Student: How can a binder grip a surface that mixes greasy leucines and isoleucines with acidic side chains, which resist being taken out of water?

Tutor: That is the problem posed by this site on Fdx4, from Desulfobacterales. The structures and binding effects we discuss are model predictions, so don't take them for experimental findings.

Student: The target sequence is: MSYTIKDECIGCEVCKRLCPVDAIYGEKETVQKIDDALCIDCGACGKICPKGAIYDNFGVQCEIVKRSKWDRPRFNLSQCTACLSCVEICPVQCILIPDIETVEKDRLYPYLDDNKICIGCGFCELKCPVEAITMIS

The starting nanobody is: QVQLQESGGGLVQAGGSLRLSCAASGSSISDYYFGWYRQAPGKLRELVAAINRSGSIYYADSVKGRFTISRDNAKNTVYLQMNSLKAEDTAVYYCNALTYENRRLYMYWGQGTQVTVSS

The two are predicted to dock like this:
């Protein structure tokens, strides 16, 4: 149902510190656990685990991905209606709208605030009703 | 935290006018960016008008010259005056408030008020 952590885990807690919903628990240097009631299936923990200890909701072992290669949203503003669905769904709140005073033609379209915060979950792409968002690496 | 309640919707003939109100409670509206949005059945929610903290205003092209957004800080209320209404203005209208505090986004929606424009 959710992501799971198995015995490859060394208890480094990198995944725990990254989890946007605090679903990961356990003592340092022990096998960590994921609370399946809290997990949102964002996949960030699987991409960061240096031991490949995390398995996705289909039971497939996740592979580490270098942080610089994680997907980030690109916005096609010609299609965007400024509905704010992407802002609402973002679990780390990295998608903002500009202040009216800072945009030339009063375009109140979403943008990615800080690439370091984005966890590459793709929820913004999935929730965009006009397909104005594409996840790219 | 702020709570928003829209009012003033209803049935109106084409060419008529309505004034929507968005009453805020829990916080002063002076610190918030406000937007009016609308959603018709089977259509996407779209931004109609917005007003920032300093009073700068945005209108969607479809409503320019017909709609006016304003706010009254003393009444803690944001308004949308809608004139020259057309059938395509029929939708549920939502008030949205957002602010940034310490780089954290806080966003609140009202429950919506129905506007129906008859021919």
């Amino acid at each position: 149902m959710s992501y799971t952590i198995k015995d490859e885990c060394i208890g480094c807690e990198v995944c725990k510190r990254l989890c946007p919903v605090d679903a990961i628990y356990g003592e340092k240097e022990t096998v960590q656990k994921i609370d399946d009631a809290l997990c949102i299936d964002c996949g960030a923990c699987g991409k960061i685990c240096p031991k490949g200890a995390i398995y996705d909701n289909f039971g497939v072992q996740c592979e580490i991905v270098k942080r610089s290669k994680w997907d980030r949203p690109r916005f096609n503003l010609s299609q965007c209606t400024a509905c704010l669905s992407c802002v609402e769904i973002c679990p780390v709140q990295c998608i903002l709208i500009p202040d009216i005073e800072t945009v030339e033609k009063d375009r109140l379209y979403p943008y990615l605030d800080d690439n370091k915060i984005c966890i590459g979950c793709g929820f913004c792409e999935l929730k965009c009703p006009v397909e104005a968002i594409t996840m790219i690496s | 935290q702020v709570q928003l309640q829209e009012s003033g919707g209803g049935l109106v003939q084409a060419g008529g006018s309505l004034r929507l109100s968005c009453a805020a409670s829990g916080s002063s509206i002076s610190d918030y960016y406000f937007g009016w949005y609308r959603q018709a059945p089977g259509k996407l929610r779209e931004l109609v008008a917005a007003i920032n903290r300093s009073g700068s205003i945005y209108y969607a092209d479809s409503v320019k010259g017909r709609f006016t957004i304003s706010r009254d800080n003393a009444k803690n209320t944001v308004y949308l005056q809608m004139n020259s209404l057309k059938a395509e203005d029929t939708a549920v209208y939502y008030c949205n408030a957002l602010t940034y505090e310490n780089r954290r986004l806080y966003m609140y929606w009202g429950q919506g008020t129905q506007v129906t424009v008859s021919s």

Tutor: Numbering runs sequentially along each chain, with no antibody scheme. All swaps are in the binder, and each variant is built on and compared with the baseline, the best design so far.

Student: Is the variant with p.Leu98Tyr, p.Arg103Asn and p.Arg104Ile predicted to bind less well than the start?

Tutor: No, better, so it becomes the baseline. In the binder's CDR3 loop, Tyr98 packs on target Ile97 as leucine did. Asn103 trades a salt bridge with target Asp113 for a backbone hydrogen bond with target Lys116, and position 104 still only grazes target Gln93. No swap can be credited alone.

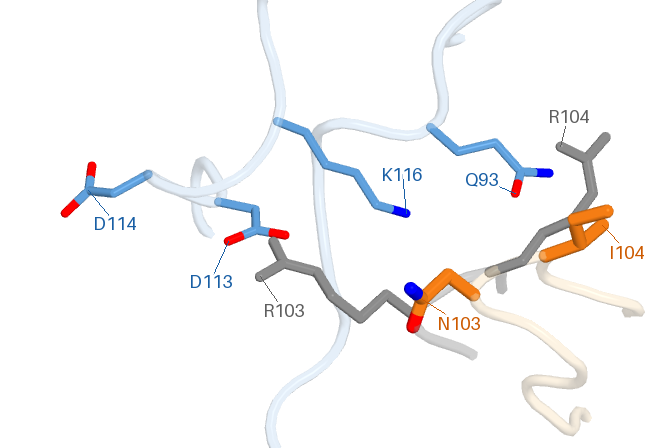
The swaps p.Arg103Asn and p.Arg104Ile, old side chains gray and new ones orange, with target Gln93, Asp113, Asp114 and Lys116 in blue. In every panel, a dashed line is a polar contact in that particular model; the description keeps to bonds found in a majority of the models.

Student: Where does p.Ser56Gly stand in predicted binding?

Tutor: Far behind the baseline, with no reliable docking. Ser56, in CDR2, rests against target Ile100 and Glu101 and hydrogen-bonds to the latter. Glycine removes the hydroxyl and may also loosen the loop.

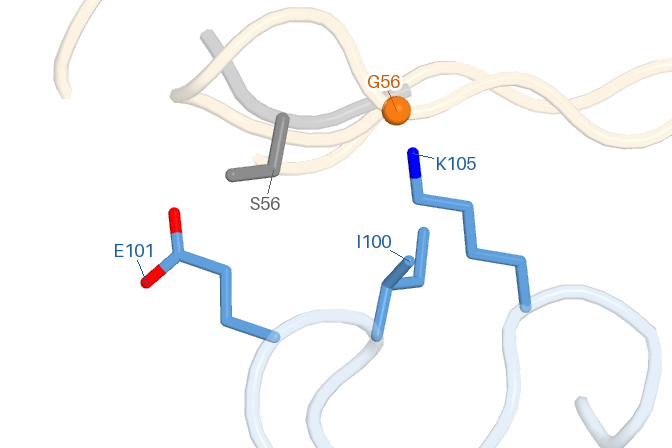
The swap p.Ser56Gly with target Ile100, Glu101 and Lys105.

Student: Is p.Tyr33Lys expected to increase affinity?

Tutor: No, a decrease is expected. Tyr33, in CDR1, packs on and hydrogen-bonds to target Asp99, whereas lysine forms a salt bridge with it. Perhaps that pairing doesn't repay the cost of pulling water off both charges.

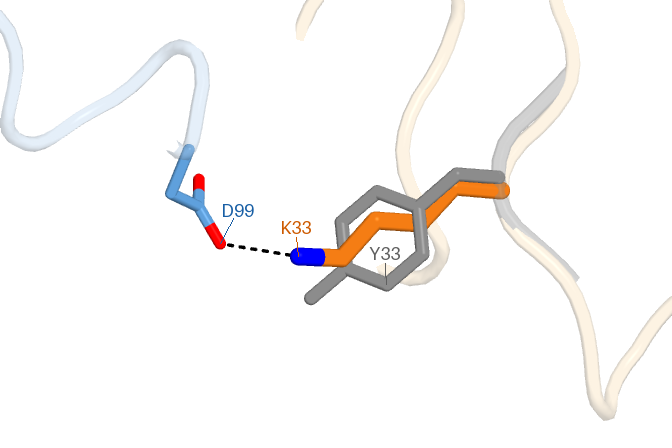
The swap p.Tyr33Lys with target Asp99.

Student: Is it correct that p.Asn103Arg outperforms the baseline in predicted binding?

Tutor: No, they are about on par, and Asn103 stays. The restored arginine gives up the bond to target Lys116 and merely brushes target Gln93. The earlier gain therefore probably comes from position 98, 104 or both.

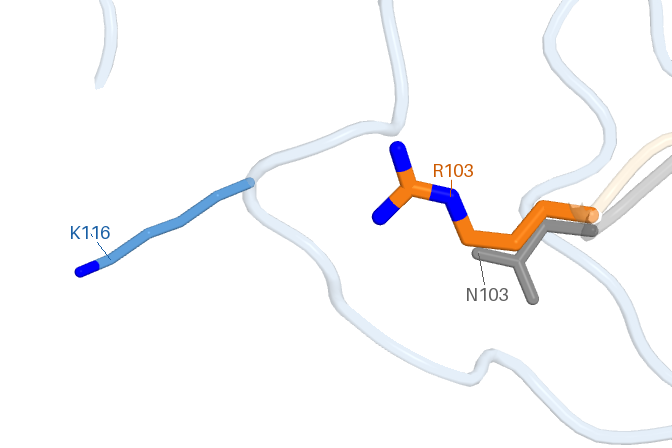
The swap p.Asn103Arg with target Lys116.

Student: How would you classify p.Tyr33Glu, p.Tyr58Val and p.Ile104His together?

Tutor: As affinity-enhancing in the model, and all three carry forward. His104 packs on and hydrogen-bonds to target Gln93, which isoleucine hardly reached. In CDR2, Val58 keeps target Ile100 and exchanges target Leu108 for Asp106. Glu33 has no lasting contact, and binder Asn52 also lets go of target Asp99. That acid seems dispensable, though we can't apportion the gain.

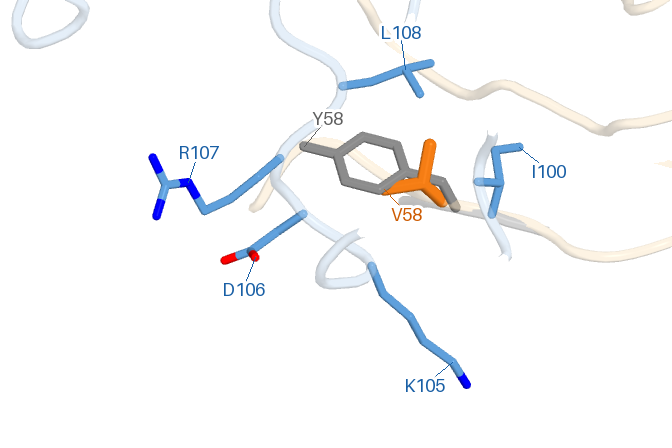
The swap p.Tyr58Val with target Ile100, Lys105, Asp106, Arg107 and Leu108.

Student: What affinity change is expected from p.Ser54Arg, p.Tyr98Asp and p.Tyr100Phe?

Tutor: A large decrease, with no trustworthy placement. In the baseline, Ser54 hydrogen-bonds to target Glu101, Tyr98 covers target Ile97, and Tyr100 packs on target Leu96 while bonding to Ile97's backbone. Putting a charge against isoleucine and removing Tyr100's hydroxyl are both plausible causes.

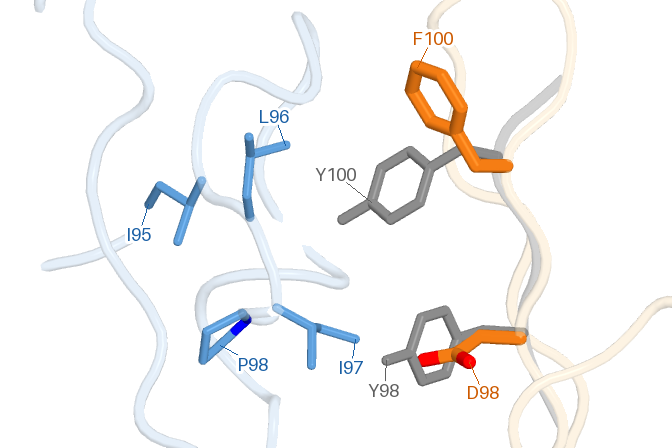
The swaps p.Tyr100Phe and p.Tyr98Asp, laid onto the baseline pose, with target Ile95, Leu96, Ile97 and Pro98.

Student: Is the variant with p.Ala50Ser, p.Ile57Pro and p.Leu105Lys predicted to bind less well?

Tutor: Yes, far less well, and its position is uncertain. Ala50 and Ile57 in CDR2 only skim target Ile100, while Leu105 in CDR3 bonds through its backbone to target Gln93. Proline could distort CDR2, or lysine could sit poorly among greasy neighbours.

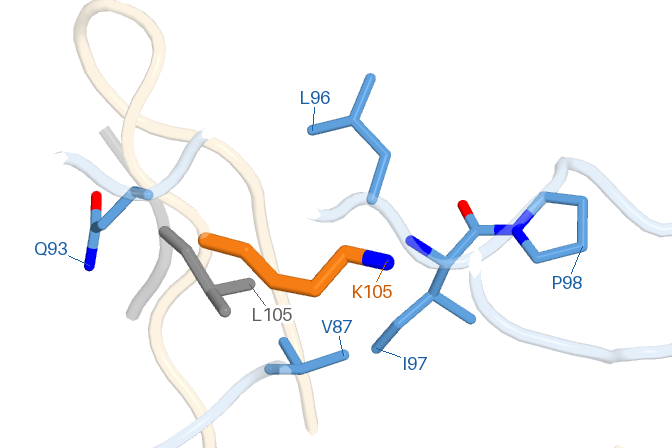
The swap p.Leu105Lys, laid onto the baseline pose, with target Val87, Gln93, Leu96, Ile97 and Pro98.

Student: Where do the predictions put p.Ser54Thr, p.Asn96Ile and p.Leu105Tyr?

Tutor: Far behind the baseline. Thr54 keeps the bond to target Glu101, and Ile96, like asparagine, scarcely meets target Leu84. Tyr105 adds packing on target Val87, Leu96 and Ile97 and bonds to Ile97's backbone, which binder Tyr100 releases. Binder Leu47 also loses target Thr81 and Ala82. The ring may win its contacts by displacing others.

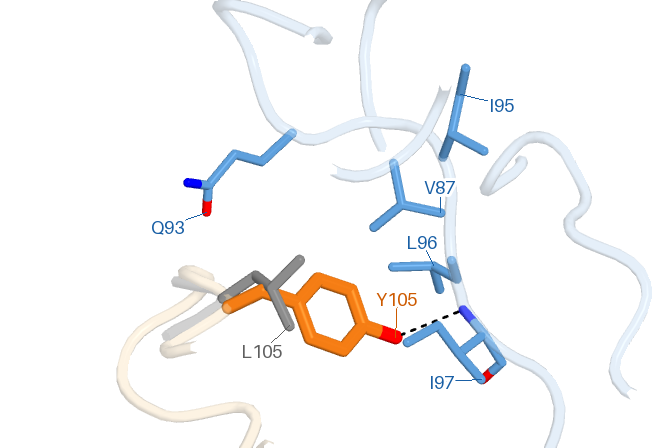
The swap p.Leu105Tyr with target Val87, Gln93, Ile95, Leu96 and Ile97.

Student: Are p.Ser54Phe, p.Ser56Gly and p.Leu105Phe together expected to increase affinity?

Tutor: No, a large decrease is expected. Both serine bonds to target Glu101 vanish. Phe105 packs on target Val87 and Ile97, but binder Tyr100 again loses its backbone bond. Since Gly56 is damaging alone, we can't single out either ring.

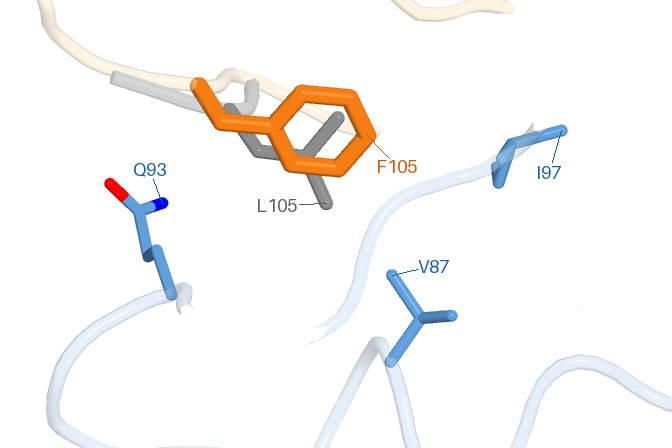
The swap p.Leu105Phe with target Val87, Gln93 and Ile97.

Student: Does the variant with p.Ser56Arg, p.Val58Thr and p.Asn103Gly outperform the baseline?

Tutor: No, it underperforms in predicted binding. Arg56 keeps the packing on target Ile100 and Glu101 but loses serine's hydrogen bond. Thr58 adds a bond to target Asp106's backbone, and Gly103 retains the one to target Lys116. The loss at 56 is a reasonable suspect, though it isn't isolated.

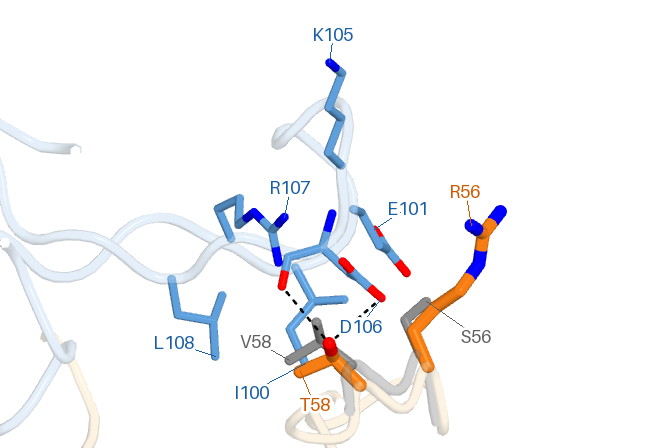
The swaps p.Val58Thr and p.Ser56Arg with target Ile100, Glu101, Lys105, Asp106, Arg107 and Leu108.

Student: How do you classify p.Ile51Leu, p.Ser56Pro and p.Tyr100Ser?

Tutor: As strongly affinity-reducing in the model, with no dependable docking. Ile51 has little contact to lose. Proline, however, lacks Ser56's hydroxyl for target Glu101, and serine is probably too short to replace Tyr100 on target Leu96 and Ile97.

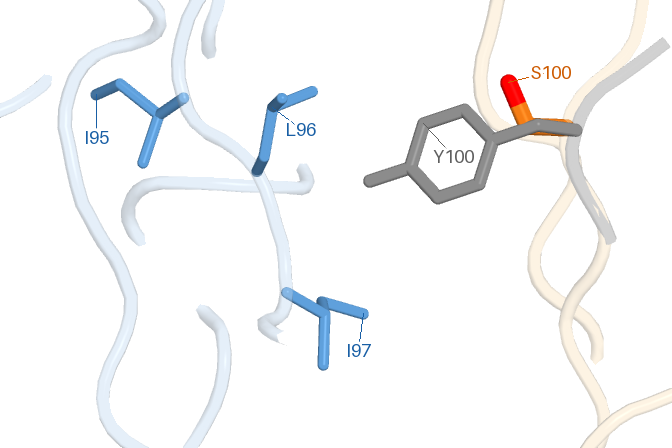
The swap p.Tyr100Ser, laid onto the baseline pose, with target Ile95, Leu96 and Ile97.

Student: What affinity change is expected for p.Asn52Leu?

Tutor: A large decrease. Both side chains pack on target Ile100, but binder Ser54 loses its bond to target Glu101, and binder Leu47 loses target Thr81 and Ala82. Asparagine's amide may help shape CDR2 in a way leucine cannot.

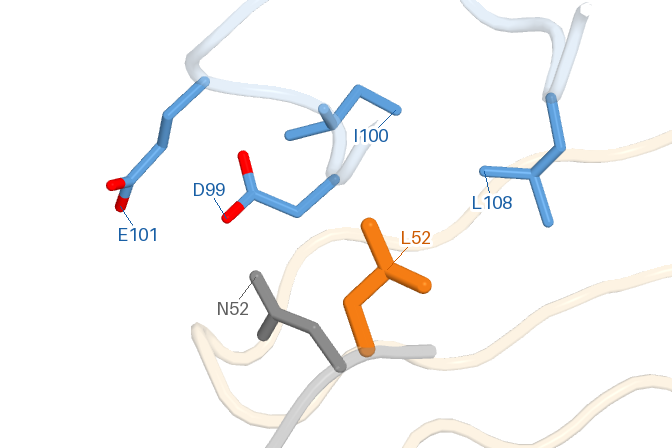
The swap p.Asn52Leu with target Asp99, Ile100, Glu101 and Leu108.

Student: Is p.Asn96Arg predicted to bind less well?

Tutor: Yes, much less well. Asn96, at the base of CDR3, hardly reaches target Leu84. Arginine packs on it, and binder Trp109 loses its hold there. A long charged chain seems a poor substitute for an aromatic ring on that leucine.

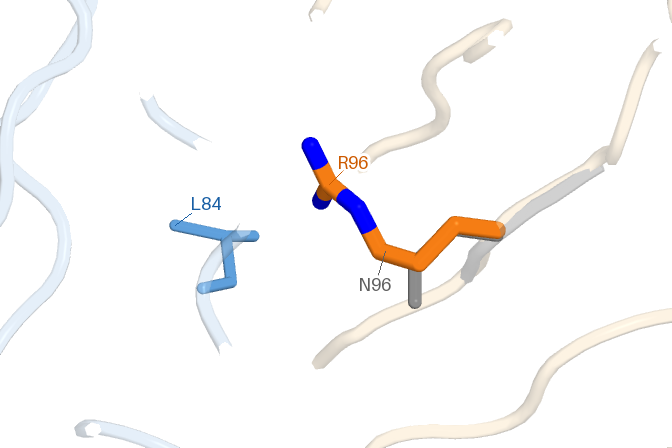
The swap p.Asn96Arg with target Leu84.

Student: Where do p.Val58Ile, p.Tyr98Asp and p.Asn103Phe stand in predicted binding?

Tutor: Far behind, with no convincing placement. In the baseline, Val58 meets target Ile100 and Asp106, Tyr98 meets target Ile97, and Asn103 meets target Lys116. Both variants carrying Asp98 lose their footing, which suggests, without proving, that Ile97 needs a nonpolar partner.

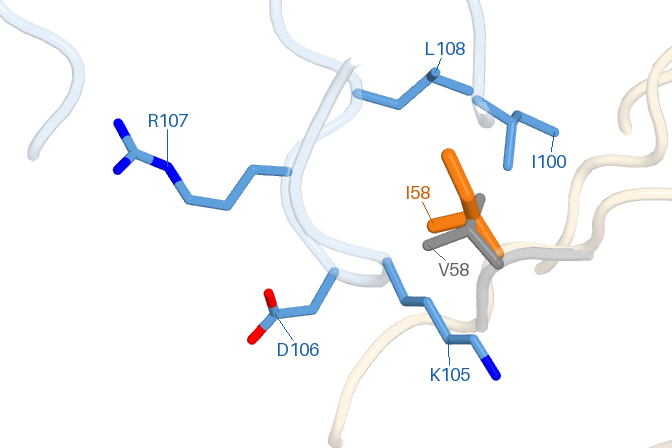
The swap p.Val58Ile, laid onto the baseline pose, with target Ile100, Lys105, Asp106, Arg107 and Leu108.

Student: Is p.Tyr59Trp expected to increase affinity?

Tutor: No real change is expected, so Tyr59 stays. Either ring at this CDR2 position only grazes target Asp106, so the extra bulk presumably has little to act on.

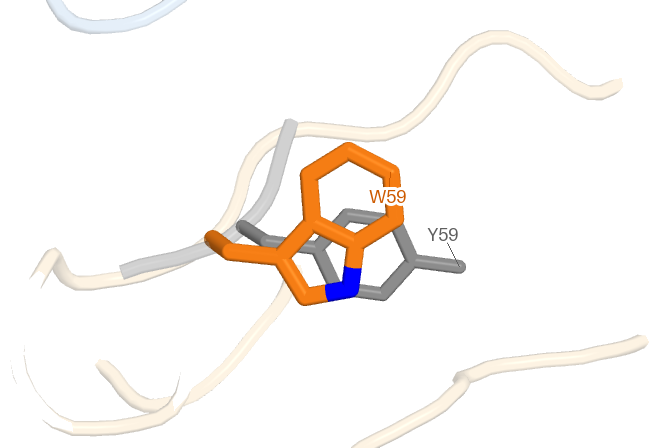
The swap p.Tyr59Trp, with no target residue close enough to draw.

Student: Is it correct that p.Ser54Leu outperforms the baseline?

Tutor: No, predicted binding is about on par, and Ser54 stays. Leucine gives up the hydrogen bond to target Glu101, and binder Trp109 slips off target Leu84. Both losses appear tolerable, so neither alone is likely to explain the Leu52 or Arg96 results.

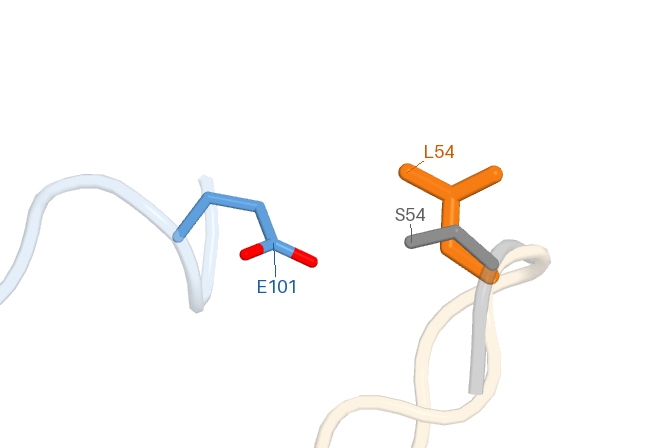
The swap p.Ser54Leu with target Glu101.

Student: How would you classify p.His104Arg?

Tutor: As affinity-enhancing in the model, and it is kept. Arginine gives up histidine's hydrogen bond to target Gln93 but still packs there, bonds to target Val92's backbone and reaches target Ile117. Binder Leu105 gains packing on target Leu96, while framework bonds to target Thr81 lapse. The starting design's Arg104 only grazed Gln93, so its reach apparently pays off in the changed surroundings.

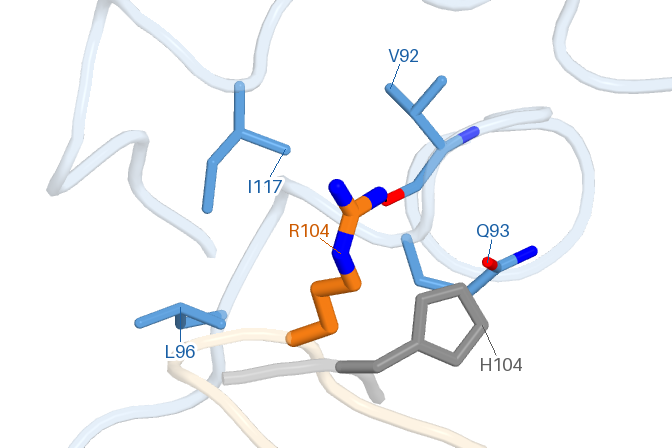
The swap p.His104Arg, with the old binder laid onto the new pose, beside target Val92, Gln93, Leu96 and Ile117.

Student: Which design is best overall?

Tutor: That one. It is predicted to bind far better than the start, with a confidently modelled interface, and differs by p.Tyr33Glu, p.Tyr58Val, p.Leu98Tyr and p.Arg103Asn.

Its sequence is: QVQLQESGGGLVQAGGSLRLSCAASGSSISDYEFGWYRQAPGKLRELVAAINRSGSIVYADSVKGRFTISRDNAKNTVYLQMNSLKAEDTAVYYCNAYTYENNRLYMYWGQGTQVTVSS

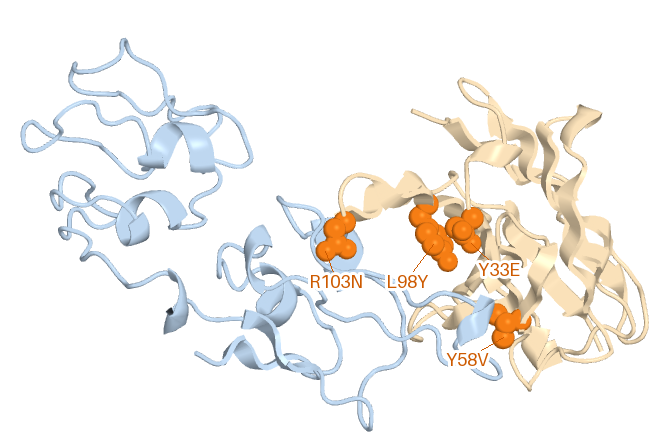
The final complex, target pale blue and binder pale orange, with side chains that differ from the start as orange spheres.

Student: So what does this target want from a binder?

Tutor: The predictions favor nonpolar cover for target Leu96 and Ile97 from binder Tyr98, Tyr100 and Leu105, with Tyr100's hydroxyl available to the target's backbone. At binder 104, they favor arginine's long reach toward target Val92 and Ile117. In CDR2, they favor Asn52 against target Ile100 and a small hydroxyl at 56 for target Glu101. Binder Tyr37, Met107 and Trp109 cover target Leu84, and binder Arg45 pairs with target Glu88, though no variant tests these. Binder positions 54, 59 and 103 allow some latitude.

They disfavor Lys33, Leu52, Gly56 and Arg96 in the binder and, less certainly because those swaps come in groups, Asp98, CDR2 prolines, and rings or lysine at 105. Above all, they favor keeping the packing and hydrogen bonds that already fit together over adding a charge or a bulky group just to gain a contact.